# Fitting a minibinder to a DUF4136 domain-containing protein

The surface this binder covers is a stretch of beta strands and adjoining loops, where nonpolar side chains lie among lysines and exposed backbone groups. It belongs to a DUF4136 domain-containing protein from Pseudomonadota. The 70-residue starting minibinder lays a strand along one of the target's strands and rests its helices alongside.

Target sequence: MKKLYIITLLGLTACADIGTQFTQMSEPNNGERARMRVTANMLVKGIPDSSCINWSKPGAGTIFGGIVGSSGYRGRSLGMPNPNNIALGRHSGEFYLTANQPFTVVLLNTPDSRQKCQIGLTFTPEPQHDYDLLMQTADKDLTHSICSAIIYDITNNQNIPVKAQKAQKCQ

Starting binder: DEFDELVKSTLKKLKDAYKNGGNVAKVMADELRAVEASGDKELLKKFEDFFFGDDSPYAEYTLFFFWLYN

Structure prediction before any mutation:
């Protein structure tokens, strides 16, 4: 009995994680909003209104890089500033966030990717601000590499790092 | 102490790379190799926990590091 409940709970979370590869992340249509850009050759998923990772939350889903047909916001432009001169294209996307609510973003390697970086961050965007998530990678040795992530506030073409937190699974 | 001075030196190198459009992941990789080469395993673990730990004090700042396994 108890083992069946544990297996069922694990199956539900795995189904939600897989399901988010087929579902576009929800975007606010009005109200207090912010904008965000992510640029990566990776699967990019988001969880609106969350400070932690739970793929069952309403609106959780793919931003881009998912399975065929789940392109979401791939290559989309909202006219956001580009003070870091990032090469924008089909590996970037710009999207709206609900302001004054925590947002969690997760970047994952695709199965065929040579890059094995996994990034999870959470922060609370301010109304009418623009944010740009940048990442870099480097090899440390034959078995380990490092990736770095930083979120910039790029509102009005400024370029100011913002305070965030590493995202953990929800309890 | 030795750890505090290492962190201060590392943060300066990261800031310099950040300001000059450099690769901060490469700066961190170089720092890890240098600390590893010193042979001080306790210092290396404290350094890794500080910059890469999920609950580390550095995780509340602006620049984050994650392990990538090949």
């Amino acid at each position: 009995m108890k083992k069946l409940y544990i297996i069922t709970l694990l199956g539900l979370t795995a189904c939600a994680d897989i399901g988010t590869q087929f579902t576009q992340m929800s975007e606010p249509n009005n109200g207090e909003r912010a904008r965000m850009r992510v640029t990566a050759n990776m699967l990019v998923k988001g969880i609106p209104d969350s400070s932690c990772i739970n793929w069952s939350k309403p609106g959780a889903g793919t931003i881009f890089g998912g399975i065929v047909g789940s392109s979401g916001y791939r290559g989309r432009s909202l006219g956001m500033p580009n003070p870091n001169n990032i090469a924008l294209g089909r590996h970037s996307g710009e999207f709206y966030l609900t302001a004054n609510q925590p947002f969690t973003v997760v970047l994952l390697n695709t199965p065929d990717s040579r890059q094995k970086c996994q990034i999870g961050l959470t922060f609370t965007p301010e109304p009418q601000h623009d944010y740009d998530l940048l990442m870099q990678t480097a090899d440390k040795d034959l078995t380990h590499s490092i990736c770095s992530a930083i979120i910039y506030d790029i509102t009005n073409n400024q370029n100011i790092p913002v305070k965030a937190q590493k995202a953990q699974k929800c309890q | 102490d030795e750890f505090d001075e290492l962190v201060k030196s590392t943060l300066k190198k990261l800031k310099d790379a950040y300001k000059n459009g450099g690769n901060v992941a490469k700066v961190m990789a170089d720092e890890l190799r240098a600390v590893e080469a010193s042979g001080d395993k306790e210092l290396l673990k404290k350094f890794e926990d500080f910059f890469f730990g999920d609950d580390s004090p550095y995780a509340e700042y602006t620049l984050f590091f994650f392990w990538l396994y090949n």

None of these binders has been made or assayed, so every structure and outcome is a computed prediction. Each candidate makes substitutions in the parent sequence, the best design so far. Target residues are marked as such; all others are the binder's.

## 1. Ala29Lys

Problem: Ala29, in helix 2, rests against target Lys140. Would you expect Ala29Lys to loosen the binder's predicted hold?

Solution: Yes, the modelled hold loosens greatly, and the parent sequence stays. No reliable bound arrangement emerges. A long, positive side chain probably crowds and repels the target lysine.

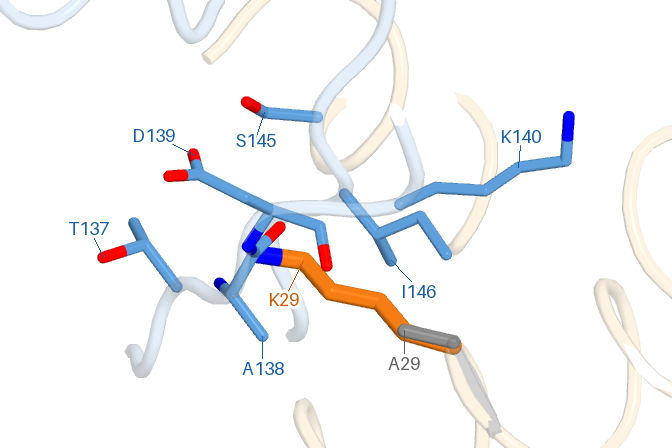
Ala29Lys is laid onto the parent's pose near target Lys140 and Ile146, with the old side chain gray, the new one orange and target residues blue. Throughout, dashed lines are the polar contacts of just the one model drawn; the discussion ignores those that don't recur across predictions.

## 2. Asn23Arg

Problem: Loop residue Asn23 lies against target Gln136 and hydrogen bonds to the backbone of target Thr137. Does the Asn23Arg candidate lose predicted affinity?

Solution: Yes, predicted affinity is lost, and the candidate is dropped. Arg23 only grazes target Gln136, and the hydrogen bond disappears. Gains elsewhere, including a salt bridge from Asp54 to target Lys166, apparently cannot replace the short amide's fit.

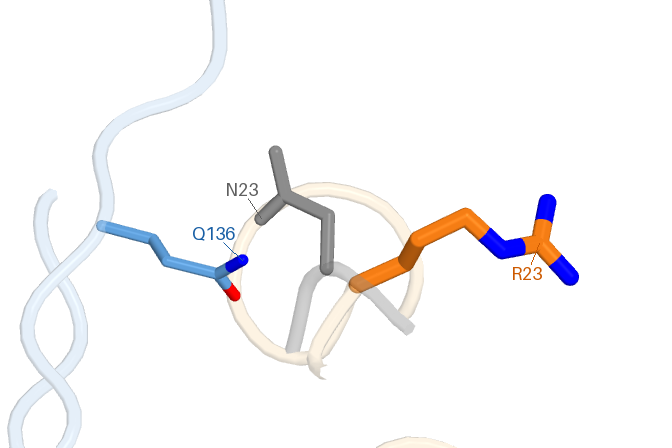
Asn23Arg appears beside target Gln136, with the parent laid onto the new pose.

## 3. Asn23Asp and Ala59Asp

Problem: Asn23 touches target Gln136 and Thr137, while loop residue Ala59 has no lasting contact. How does a candidate with Asn23Asp and Ala59Asp fare against the parent sequence?

Solution: It fares far worse in the prediction and is set aside. The model cannot place it with confidence. Aspartate's side chain cannot donate a hydrogen bond as asparagine's does, which may matter, but either substitution could be responsible.

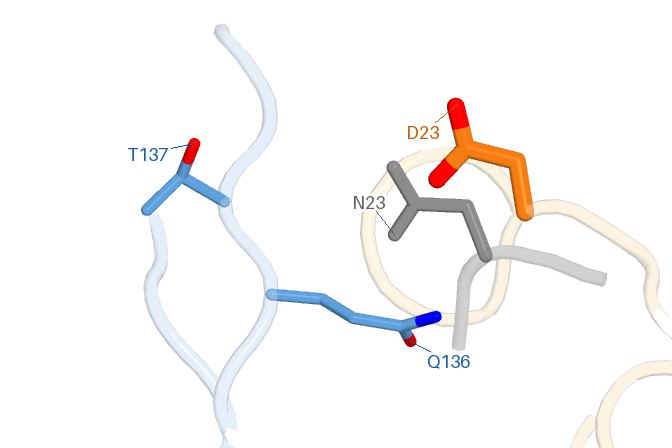
Asn23Asp is laid onto the parent's pose beside target Gln136 and Thr137.

## 4. Asp54Ser

Problem: Loop residue Asp54 brushes target Lys166 and Gln168. True or false: relative to the parent sequence, Asp54Ser would favor predicted binding.

Solution: False; it is predicted to disfavor binding, so Asp54 stays. Ser54 still grazes target Lys166, and the contacts explain little. Losing a negative charge near that lysine may be the cost.

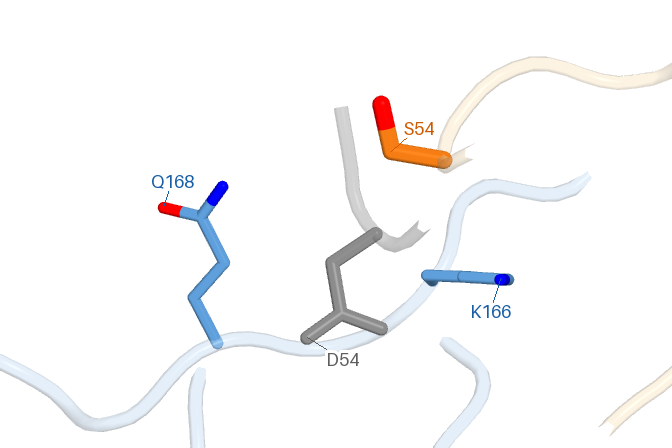
Asp54Ser is shown with target Lys166 and Gln168.

## 5. Phe51Lys and Thr62Gly

Problem: Phe51, in helix 3, just reaches target Lys166, and loop residue Thr62 leans on target Pro161 and Lys163. What would you expect from Phe51Lys with Thr62Gly?

Solution: Expect roughly unchanged binding; the parent sequence is retained. Lys51 makes no persistent contact, while Gly62 trades threonine's packing for a backbone hydrogen bond with target Ile151. Tyr18 gains target Asn84 and Leu134 but leaves target Pro161, and Phe52 loses contacts. Gains and losses seem to cancel.

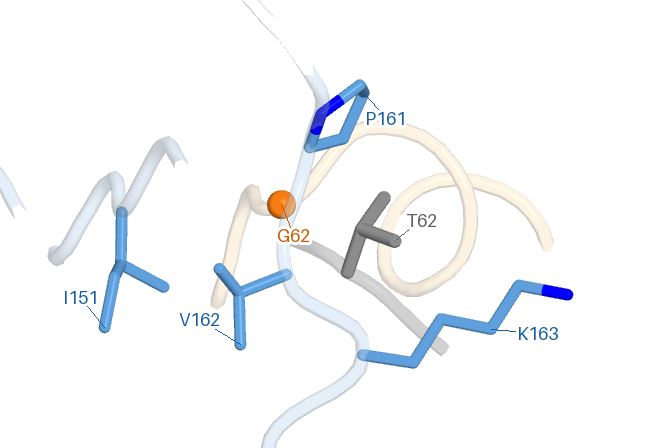
Thr62Gly is shown with target Ile151, Pro161 and Lys163.

## 6. Ser56Pro and Phe65Tyr

Problem: Loop residue Ser56 has no regular target partner. Phe65, in the strand, touches target Ser148, and its backbone hydrogen bonds to target Lys166. Is the candidate with Ser56Pro and Phe65Tyr better, worse or the same for predicted binding?

Solution: Better, by prediction, and both substitutions enter the parent sequence. The pose shifts, and Tyr65 takes over Phe64's former place against target Leu121, Ala164 and Lys166, pairing backbones with target Ala149. It also hydrogen bonds to the backbone of target Ala164.

The strand appears to slide by one residue, seating a ring that can both pack and hydrogen bond. Pro56 makes no steady contact but could stiffen its loop, so the credit cannot be divided.

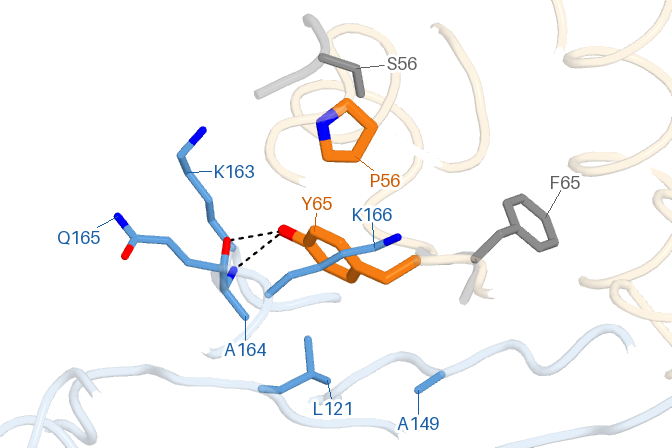
Phe65Tyr and Ser56Pro appear with target Leu121, Ala149 and Ala164, with the parent laid onto the new pose.

## 7. Leu63Asp

Problem: Leu63, in the loop before the strand, rests on target Pro161. Would you expect Leu63Asp to loosen the modelled hold?

Solution: Yes, the predicted hold loosens sharply, and the substitution is discarded. No dependable pose is found. A carboxylate may be costly to strip of water beside the target's nonpolar proline.

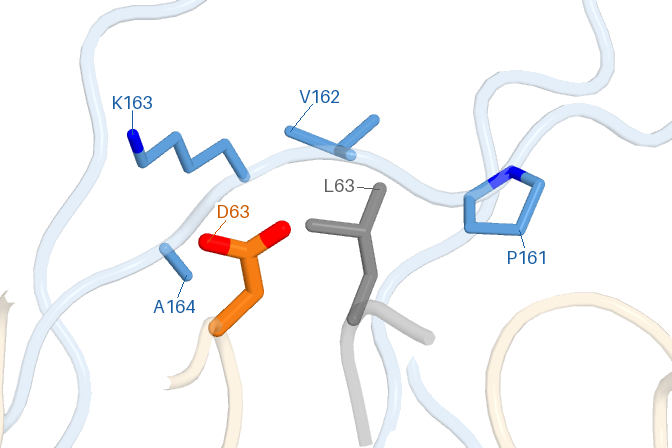
Leu63Asp is shown with target Pro161, Val162 and Lys163.

## 8. Val24Ile and Asp54Pro

Problem: The backbone of Val24, in helix 2, hydrogen bonds to target Gln136, while Asp54 skims target Lys166 and Gln168. Does the candidate with Val24Ile and Asp54Pro lose predicted affinity?

Solution: Yes, much predicted affinity is lost, and neither substitution is kept. Ile24 retains the bond and adds packing against target Ser148 and Ile150. However, the binder shifts, and the backbones of Phe52 and Gly53 lose their hydrogen bonds to target Lys166. Proline removes a charge and may distort that loop, though the larger isoleucine could also contribute.

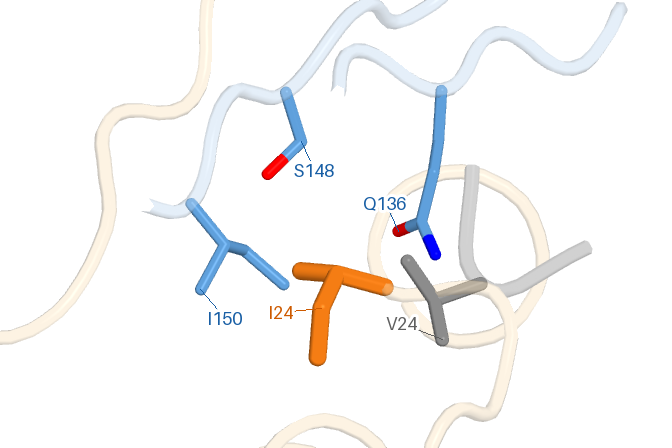
Val24Ile is shown with target Gln136, Ser148 and Ile150.

## 9. Tyr65Met

Problem: Tyr65 sits against target Leu121, Ala164 and Lys166 and hydrogen bonds with target Ala149 and Ala164. Briefly, how does Tyr65Met fare compared with the parent sequence?

Solution: It fares far worse in the model, so tyrosine stays. The pose changes, Met65 finds no stable contact, and neighboring Phe66 and Trp67 lose interactions. A flexible, nonpolar chain apparently cannot seat the strand as the aromatic ring and its hydroxyl do.

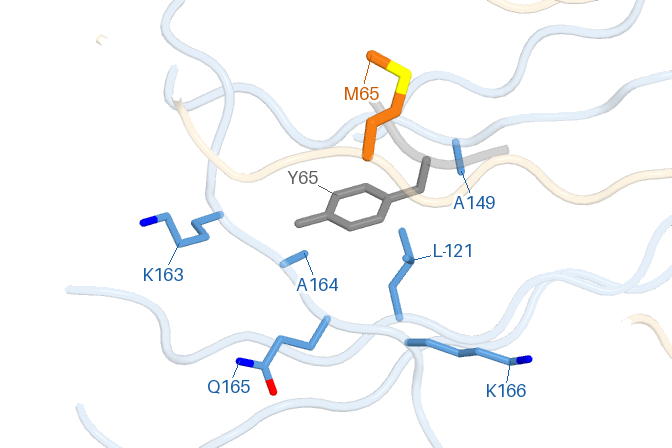
Tyr65Met is shown with target Leu121, Ala149 and Ala164.

## 10. Phe66Glu

Problem: Strand residue Phe66 covers target Ser148, and its backbone hydrogen bonds to target Lys166. True or false: Phe66Glu would favor predicted binding over the parent sequence.

Solution: False; it is predicted to disfavor binding strongly, and Phe66 remains. The binder's placement becomes uncertain. Glutamate probably gives up the ring's broad packing and puts a charge where it is poorly accommodated.

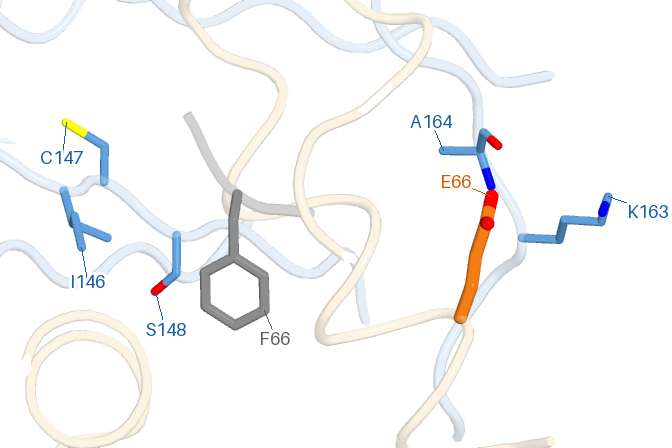
Phe66Glu is laid onto the parent's pose near target Ile146, Cys147 and Ser148.

## 11. Trp67Val

Problem: Strand residue Trp67 contacts target Ile119, Leu121, Ala149 and Lys166 and pairs backbones with target Cys147. What would you expect from Trp67Val?

Solution: Expect stronger binding, probably; Val67 joins the parent sequence. It keeps the backbone pairing and still touches target Ile119 and Lys166, while Tyr65 now packs against target Ala149. Tryptophan's bulk seems unnecessary here, and a smaller residue that suits strands may let its neighbors settle.

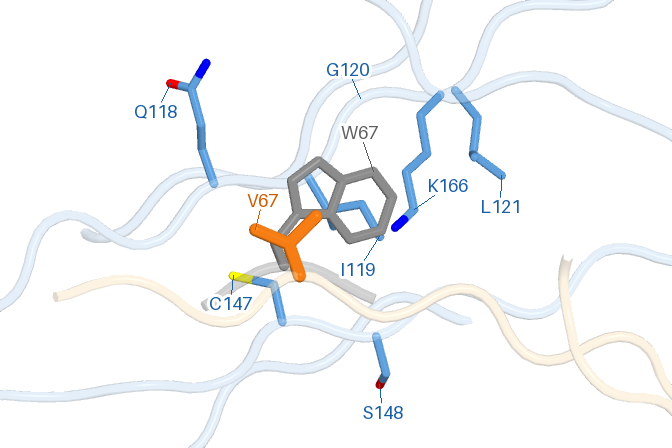
Trp67Val is shown with target Ile119, Leu121, Cys147 and Lys166.

## 12. Asn23Thr and Met28His

Problem: Asn23 engages target Gln136 and Thr137, and Met28, in helix 2, lies against target Ile146. Is the candidate with Asn23Thr and Met28His better, worse or the same for predicted binding?

Solution: Far worse, by prediction, and the parent sequence stands. No convincing complex is obtained. Threonine may miss asparagine's hydrogen bond, and polar histidine may suit the target isoleucine poorly, but the two effects are not separated.

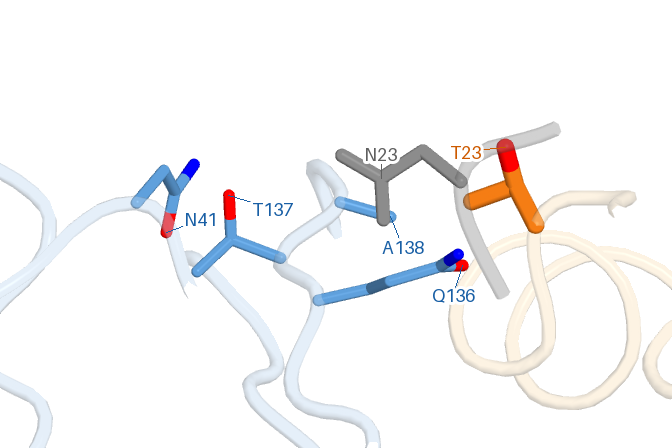
Asn23Thr is shown with target Asn41, Gln136 and Thr137.

## 13. Glu36Asp and Leu63Val

Problem: Glu36, in helix 2, forms a salt bridge with target Lys140 near the like-charged target Asp141. Leu63 touches target Pro161 and Lys163. Would you expect Glu36Asp with Leu63Val to loosen the predicted hold?

Solution: Yes, the computed hold loosens greatly, and both are dropped. Asp36 keeps the salt bridge, and Val63 meets target Ile150 and Pro161. Tyr65 loses its packing against target Ala149 and a hydrogen bond to the backbone of target Val162. That disturbance may contribute, but the contacts do not fully explain so large a loss.

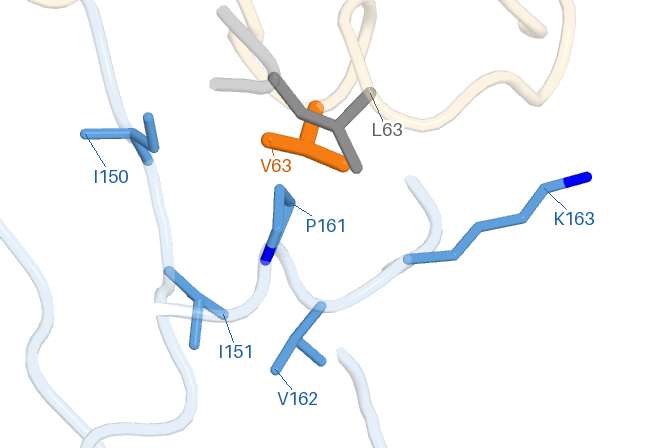
Leu63Val is shown with target Ile150, Pro161 and Lys163.

## 14. Tyr65Asp

Problem: Tyr65 now nestles among target Leu121, Ala149 and Ala164 and hydrogen bonds to the target backbone at Ala149, Val162 and Ala164. Does the Tyr65Asp candidate lose predicted affinity?

Solution: Yes, predicted affinity falls steeply, and Tyr65 is retained. The binder moves, leaving Asp65 in only glancing contact with target Ile119 and Cys147, while Tyr18 leaves target Asn84 and Ile86. As with methionine, losing the ring seems to unseat the strand, and a charge is likely unwelcome in this largely nonpolar site.

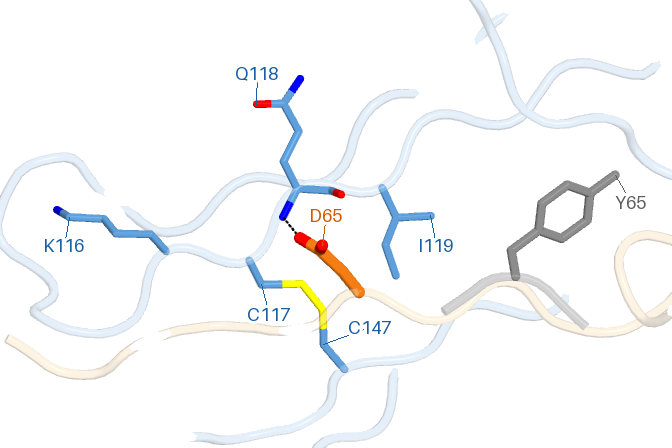
Tyr65Asp appears with target Ile119 and Cys147, with the parent laid onto the new pose.

## 15. Tyr18Arg and Tyr69Phe

Problem: Tyr18, in helix 1, hydrogen bonds to target Asn84 and lies against target Ile86, Leu134, Ile150 and Tyr152. Strand residue Tyr69 touches target Lys116 and Cys117 and pairs backbones with target Ser145. How does Tyr18Arg with Tyr69Phe fare against the parent sequence?

Solution: It fares worse in the prediction and is not carried forward. In an altered pose, Arg18 merely brushes target Ile150 and Tyr152. Phe69 pairs with target Thr143 instead, lying along target Lys116 and Leu142 through Ser145. Either the lost aromatic packing at position 18 or the displaced strand end could explain the decline.

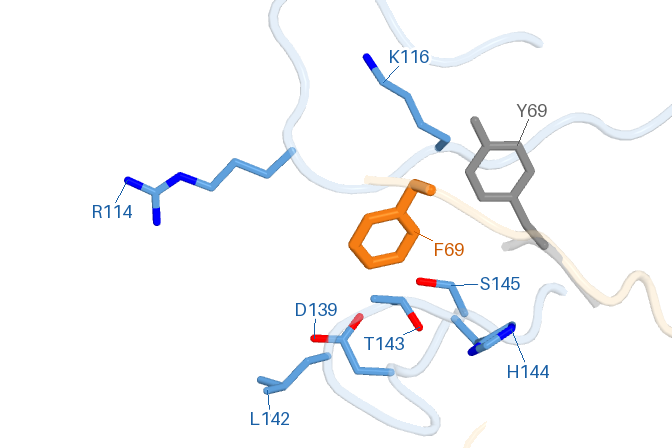
Tyr69Phe appears with target Lys116, Thr143 and Ser145, with the parent laid onto the new pose.

## 16. Leu63Gly and Val67Glu

Problem: Leu63 rests on target Pro161 and Lys163. Val67 touches target Ile119 and Lys166 and pairs backbones with target Cys147. True or false: relative to the parent sequence, Leu63Gly with Val67Glu would favor predicted binding.

Solution: True; predicted binding improves, and both substitutions are kept. Glu67 preserves valine's contacts and adds a salt bridge with target Lys166. Gly63 forms a backbone hydrogen bond with target Ile151, which Tyr65 now also touches, and the backbone of Thr62 bonds to target Tyr152. Glycine's flexibility may extend the strand pairing while glutamate complements the lysine, though neither is tried alone.

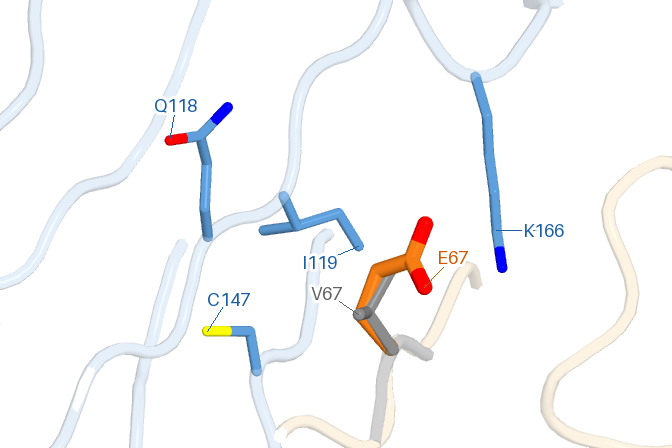
Val67Glu is shown with target Ile119, Cys147 and Lys166.

## The resulting design

Candidate 16 is the best overall and is predicted to bind far better than the starting design. It carries Ser56Pro, Leu63Gly, Phe65Tyr and Trp67Glu, the last by way of valine.

Final binder: DEFDELVKSTLKKLKDAYKNGGNVAKVMADELRAVEASGDKELLKKFEDFFFGDDPPYAEYTGFYFELYN

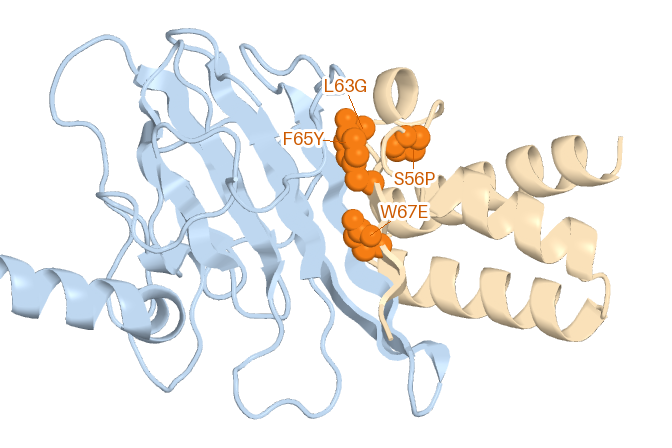
The whole final complex shows the target in pale blue and the binder in pale orange, with side chains that differ from the start as orange spheres.

## What this target wants from a binder

The predictions favor a strand and adjoining loop whose positions 63, 65, 67 and 69 pair backbones with target Ile151, Ala149, Cys147 and Ser145. They favor tyrosine at 65, where it both packs and hydrogen bonds, and phenylalanine over glutamate at 66. Position 67 does better with less bulk than tryptophan, and best as glutamate beside target Lys166 when accompanied by glycine at 63.

Away from the strand, the favored design keeps aromatic Tyr18 on a mostly nonpolar patch, Met28 and Phe52 against target Ile146, and Glu36 paired with target Lys140, although no candidate isolates their contributions. Single substitutions support the short amide of Asn23, small Ala29 and acidic Asp54.

The predictions argue against lysine at 29, arginine at 23, methionine at 65, and the acidic residues tried at 63, 65 and 66. Added charge appears to suit this surface where it meets an opposite charge and leaves the strand's pairing and aromatic packing intact.